Substitutions in a minibinder for an Actinomycetes Nudix protein

The target was a Nudix hydrolase domain-containing protein from Actinomycetes.

Target sequence: MSLFDDTVLVLKGYEDQEELREAYLGHLEAHPDGTWKSCHAGHITASALVVDPERGQVLLTLHKKLRMWLQMGGHCEPGDATLAAAALREATEESGIPGLTLLPGGPVRLDRHPIPAPCHWHFDVQYAVVAPPGAVHAISDESLDVRWFGYDEVADVADESVVRLLEATRSRL

Starting minibinder sequence: MTVKELTKKQRKEMSKYVAKKLKEMAKIVRNQFNFDEAKDKKKYKKEFKEAMKNHREYYITMYIEMVSQ

Co-folded model of the target and the binder:
């Protein structure tokens, strides 16, 4: 099964945000390369909210240009067998935390947003991953670029998209 | 679609949308920066202006994409 086929199955199994979900499926139907960065009309990305439920905290990364905190994520790569694997890989790479595990039940939320040329849209598929108890991110000098926030702190440092991702994640914990 | 292709009504809507979003984001970006560090006040103000410029460009793009669908 290709990454494209996995992504279609994931979206078909997603039971929320129906209008947006149909927009994702319609885009993939029109663009066979729609899971890849080379699809300039817009393409799927995979992201994950790293959560430590025992501490009531999430791990976020700082966007250098916008100076605000975001969940982890990025473009799919040829070695990603599934969309969930892409999300887990991105979260592991950006956090440096070994042993992150996907929250069961598939994506937590969809979020489509525009991006600067040459591409027009990221069709983000958002997962949650659970950090092992007491996890510490590996980037000490990068504490300005990666940081734990308590659930109640997120609205002060991130936009509504990240807040809604947190709310959806918490409802499934 | 580009900003030049917007109607007069759409340009007014865009300006209101962008202004609202910039006001919301300014609070978030300020929380990232500490104005009380006297040694870095000049650098901090420069980085804040750059961040807000980048937000403005982002929300203009967002509006254009929303009305182009």
């Amino acid at each position: 099964m290709s990454l494209f086929d996995d992504t279609v199955l994931v979206l078909k199994g997603y039971e929320d945000q129906e209008e947006l979900r149909e927009a994702y499926l319609g885009h993939l139907e029109a663009h066979p390369d729609g899971t890849w960065k080379s699809c300039h009309a817009g393409h799927i990305t995979a992201s994950a909210l790293v959560v430590d439920p025992e501490r009531g905290q999430v791990l976020l990364t700082l966007h250098k240009k916008l100076r605000m905190w975001l969940q982890m994520g990025g473009h799919c790569e040829p070695g990603d067998a599934t969309l969930a694997a892409a999300a887990l890989r991105e979260a592991t790479e950006e956090s440096g935390i070994p042993g992150l595990t996907l929250l069961p039940g598939g994506p937590v939320r969809l979020d489509r947003h525009p991006i600067p040329a040459p591409c027009h849209w990221h069709f983000d598929v958002q997962y949650a991953v659970v950090a092992p108890p007491g996890a510490v991110h590996a980037i000490s000098d990068e504490s300005l670029d990666v940081r734990w926030f308590g659930y109640d702190e997120v609205a002060d440092v991130a936009d509504e998209s990240v807040v809604r991702l947190l709310e959806a994640t918490r409802s499934r914990l | 679609m580009t900003v030049k292709e917007l109607t007069k009504k759409q340009r007014k809507e865009m300006s209101k949308y962008v202004a609202k979003k910039l006001k919301e984001m300014a609070k978030i970006v300020r929380n990232q920066f500490n104005f009380d560090e006297a040694k870095d006040k000049k650098k901090y103000k420069k980085e804040f202006k750059e961040a807000m410029k980048n937000h403005r460009e982002y929300y203009i793009t967002m509006y254009i994409e929303m009305v182009s669908q």

None of these binders was made or tested, so all structures and binding effects are predictions.

The first round made the substitution Y58I in the binder's third helix, where Tyr58 only grazed the target's His113 and Pro114. The change was predicted to be helpful, and this variant became the parent, the design on which further substitutions were made. Ile58 settled against the target's Leu66, Pro114 and Pro116, suggesting that a compact, branched side chain suited this nonpolar patch better than a large ring.

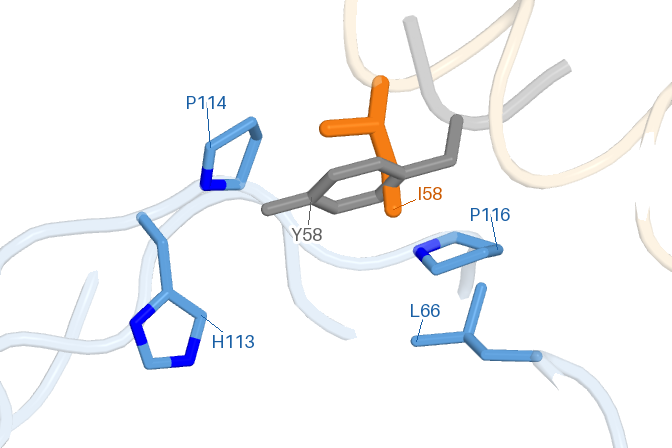
Y58I, with the old side chain in gray, the new in orange, and the target's Leu66, His113, Pro114 and Pro116 in blue. Here and below, any dashes link polar atoms that lie close in one sampled model; only those that persist from model to model count as bonds in the text.

Round two tried N31R in the first helix, where Asn31 hydrogen-bonded to the backbone of the target's Asp156. It was predicted to be harmless but no improvement, and the parent stayed. Arginine kept the bond and added some packing against Asp156, so either polar side chain seemed able to do the job.

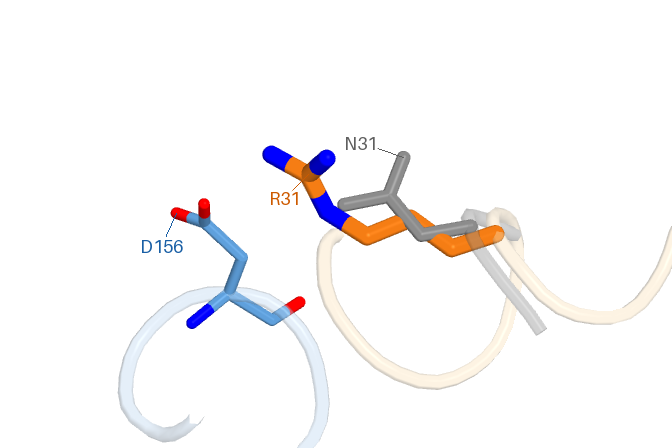
N31R beside the target's Asp156.

Next came I58F+T61W. Ile58 occupied the nonpolar patch, and Thr61, a helical turn away, rested on the target's Pro114 and Trp121. The pair was predicted to be very harmful and was dropped. The binder could no longer be placed reliably on the target. The aromatic rings may have crowded the patch, though neither was tried alone.

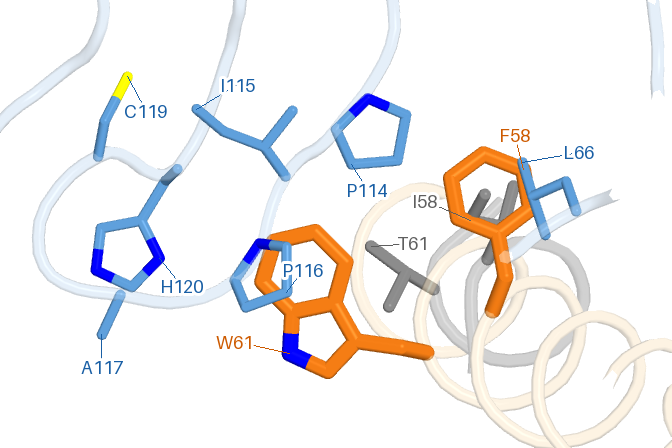
I58F+T61W near the target's Leu66, Pro114, Pro116 and Cys119.

Round four combined Q32T+A51Y+H55V. Gln32 touched the target's Leu62 and hydrogen-bonded to its Arg67, while Ala51 lay against the target's Leu66 and Arg67. His55 contacted the target's Leu66 and Met68 and bonded to the Leu66 backbone. This set was predicted to be severely harmful. No dependable binding arrangement emerged, perhaps because tyrosine needed more room than alanine or threonine lacked glutamine's reach.

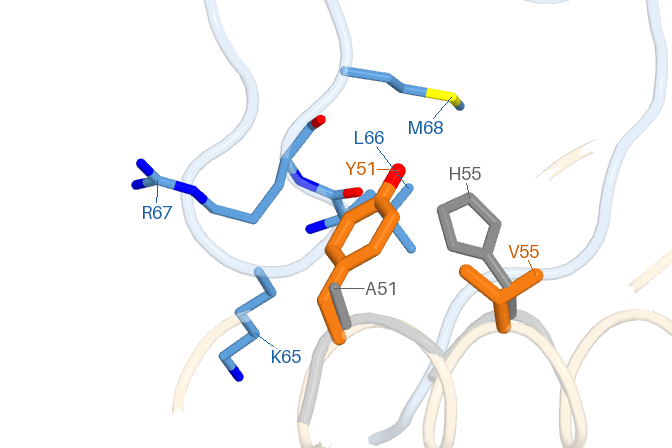
A51Y+H55V overlaid on the parent's pose, with the target's Leu66, Arg67 and Met68.

In round five, F35L+A51M changed that same alanine along with Phe35, a second-helix residue touching the target's Arg147 and Phe149. The predicted effect was very harmful. With the binder's placement uncertain, contacts offered no explanation, although extra bulk at position 51 was again a suspect.

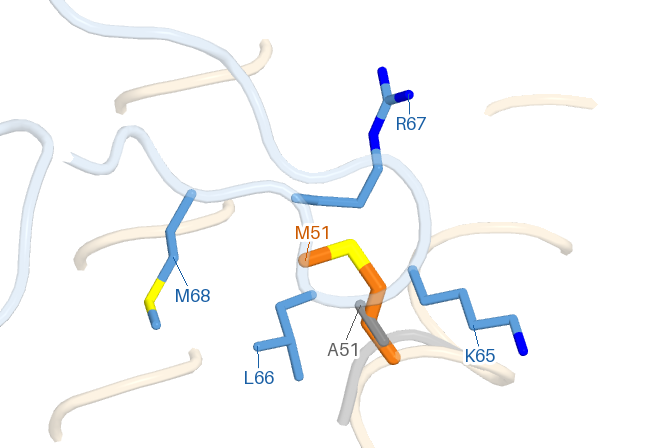
A51M superimposed on the parent's pose, near the target's Leu66 and Arg67.

Round six, F35E+N54K, replaced that phenylalanine and Asn54, which hydrogen-bonded to the backbone of the target's Lys65. Together they were predicted to be strongly harmful. Glu35 found no lasting partner, Lys54 merely brushed the target's Leu66, and the binder's Gln32 and Asp36 lost their polar links to the target's Arg67. Lost aromatic packing and a new positive charge in an already basic region could both have contributed.

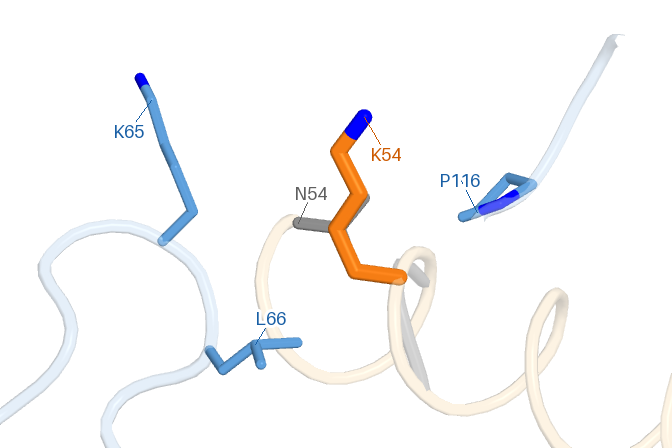
N54K with the target's Lys65, Leu66 and Pro116.

Round seven reversed a charge with E65R. The binder's Glu65 formed a salt bridge with the target's Arg112 and leaned on its Trp121. The reversal was predicted to be harmful. Arg65 still touched Trp121, but the bridge was gone and the binder's Ile58 slipped off the target's Pro114. An acid was probably the better match for Arg112.

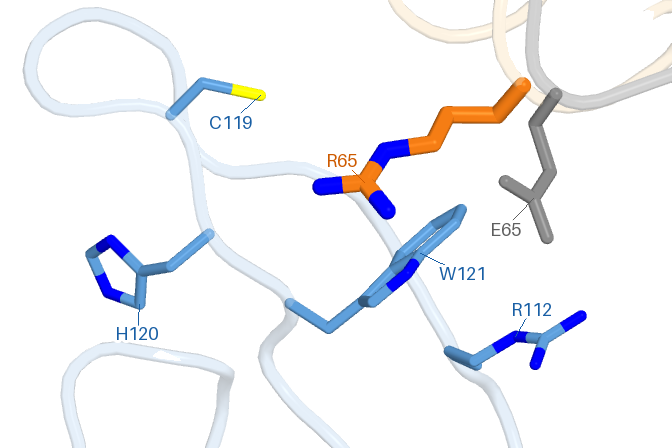
E65R next to the target's Arg112 and Trp121.

T61Q+E65D, in round eight, altered the binder's threonine and glutamate beside the target's Trp121. The combination came out harmless in the predictions, with no real gain, and was not kept. Gln61 touched the target's Pro114 and Cys119, while Asp65 preserved the Arg112 bridge and the Trp121 contact. Charge apparently mattered more than length at position 65.

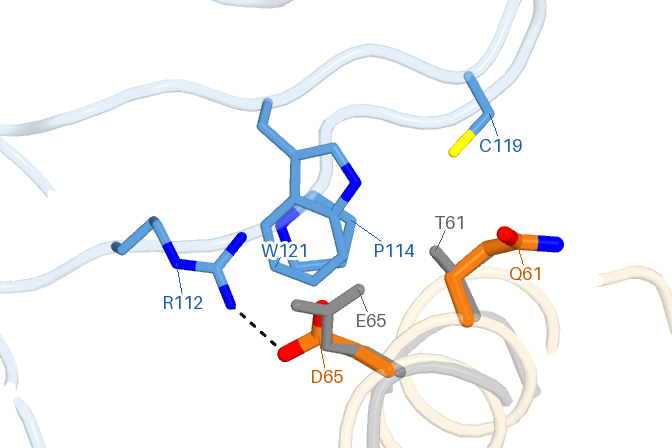
T61Q+E65D among the target's Arg112, Pro114, Cys119 and Trp121.

Round nine tried Q32N+N34P+E65D. Gln32 bonded to the target's Arg67, the loop residue Asn34 had no consistent contact, and Glu65 paired with the target's Arg112. Predicted to be helpful, all three substitutions joined the parent. Asn32 hydrogen-bonded to the target's Trp69 and to its backbone at Arg67 and Val157. Pro34 only skimmed Arg67, and Asp65 kept the salt bridge. The shorter amide's fit against the backbone was a plausible source of the gain, but no variant isolated it.

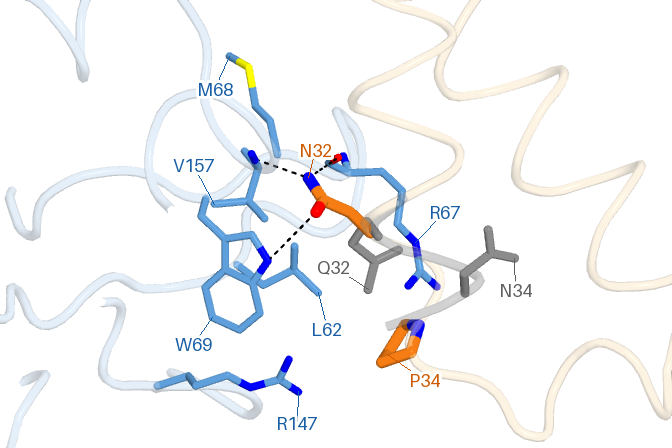
Q32N+N34P near the target's Arg67, Trp69 and Val157.

Round ten brought I28L+N54R. Ile28 sat against the target's Val157 and Ala158, and Asn54 still held the backbone of the target's Lys65. These changes were predicted to be highly harmful. Leu28 kept its neighbors and also reached the target's Asp159, but Arg54 lost the hydrogen bond and put a positive charge near Lys65. Repulsion was a likely cause, consistent with the earlier lysine variant.

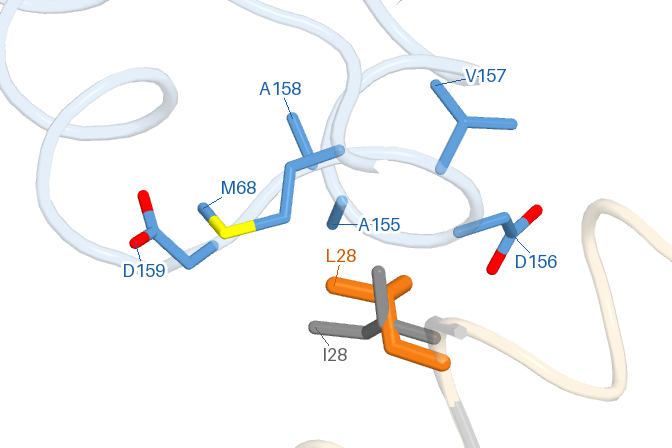
I28L against the target's Val157, Ala158 and Asp159.

In round eleven, E50V replaced a third-helix glutamate in glancing contact with the target's Lys65. Valine was predicted to be harmless, without benefit, and was not adopted. It made the same faint contact, suggesting a position at the edge of the interface.

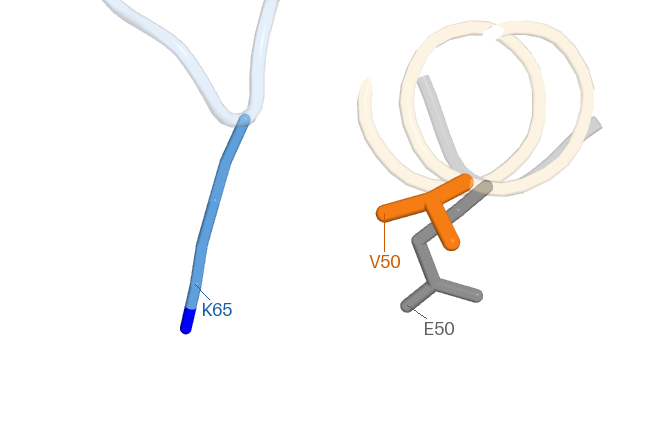
E50V beside the target's Lys65.

Round twelve was P34T+H55I. Pro34 lightly touched the target's Arg67, and His55 lay on the target's Leu66 and Met68, bonding to the Leu66 backbone. The pair was predicted to be helpful and was carried forward. The new side chains' contacts did not explain this, since Thr34 had no regular partner and Ile55 scarcely reached Leu66. Elsewhere, however, the binder's Glu37 gained a salt bridge to Arg67, the backbone of its Asn32 bonded to that same residue, and its Met25 met the target's Asp159. The binder may have settled into a better position overall.

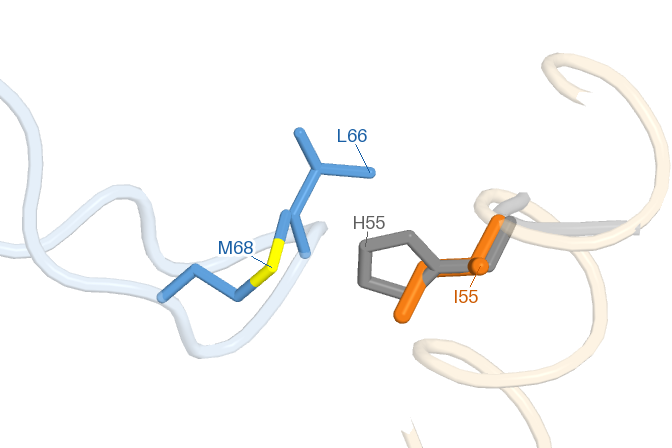
H55I with the target's Leu66 and Met68.

Round thirteen made the single substitution N32E, where Asn32 bonded to the target's backbone at Arg67 and Val157. Glutamate was predicted to be severely harmful. The complex lost its well-defined arrangement, plausibly because a longer, charged side chain could not donate hydrogen bonds as the amide could.

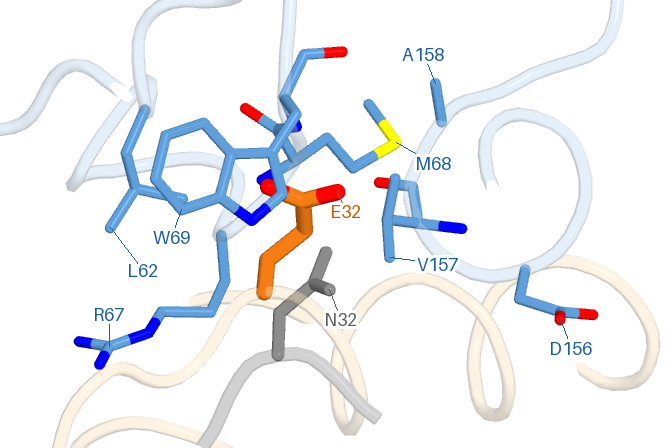
N32E overlaid on the parent's pose, among the target's Arg67, Trp69 and Val157.

M25R+E37T followed in round fourteen, with Met25 resting on the target's Asp159 and Glu37 bridging to its Arg67. The predicted result was harmful. Arg25 touched the target's Met68 and Asp159 without forming a salt bridge, while Thr37 and the binder's Asn32 backbone let go of Arg67. That loss may have outweighed the added packing.

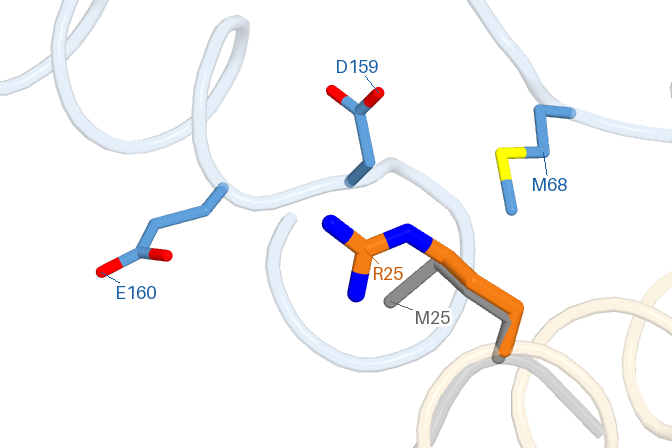
M25R near the target's Met68, Asp159 and Glu160.

Round fifteen tried V29F+N32I+N54F. Val29 touched the target's Arg67, and both asparagines bonded to the target's backbone. The trio was predicted to be very harmful. No trustworthy placement was found, possibly because nonpolar side chains could not replace those bonds or the rings were too bulky.

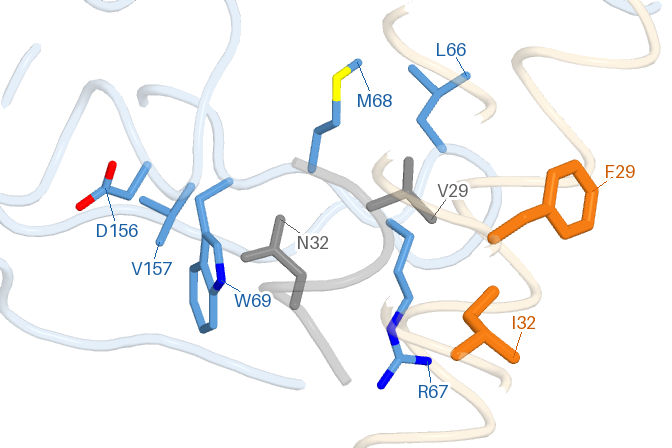
V29F+N32I superimposed on the parent's pose, with the target's Arg67, Trp69 and Val157.

Round sixteen, N32V+E37D, changed the backbone-binding Asn32 and shortened the acid paired with the target's Arg67. It was predicted to be harmful. Asp37 kept the salt bridge, whereas Val32 nestled against the target's Arg67, Trp69 and Val157 without hydrogen bonds. Packing alone seemed a poor replacement, though the shorter acid may have shared the blame.

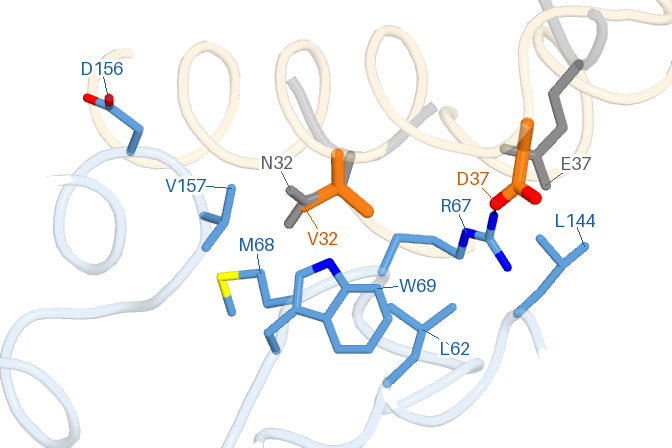
N32V+E37D around the target's Arg67, Trp69 and Val157.

The best design came from round twelve. It carried Q32N+N34T+H55I+Y58I+E65D and was predicted to be a far better binder than the start.

Final sequence: MTVKELTKKQRKEMSKYVAKKLKEMAKIVRNNFTFDEAKDKKKYKKEFKEAMKNIREIYITMYIDMVSQ

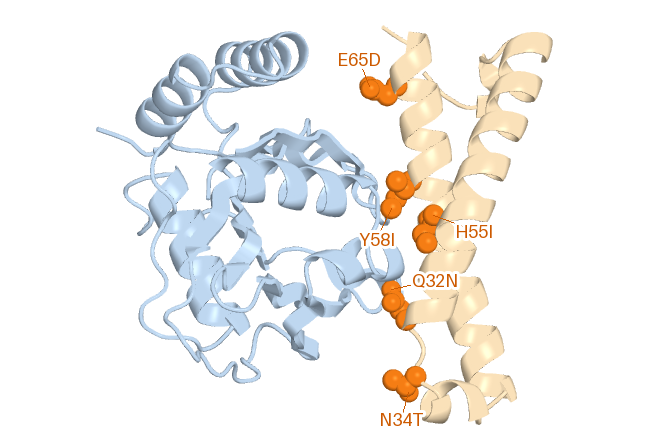
The final complex, with the target in pale blue, the binder in pale orange, and side chains that differ from the start as orange spheres.

The predictions favored a compact hydrophobic residue at binder position 58, against the target's Leu66, Pro114 and Pro116. They favored asparagine at 32, bonding to the target's backbone at Arg67 and Val157, and at 54, bonding to its backbone at Lys65. Acids suited binder positions 37 and 65, opposite the target's Arg67 and Arg112, while positions 31 and 50 tolerated the changes tried.

They disfavored glutamate at binder position 32 and arginine at 65. On the weaker evidence of combined substitutions, they also argued against nonpolar residues at 32, positive charge at 54, large side chains at 51, and aromatic rings at 58 and 61 together.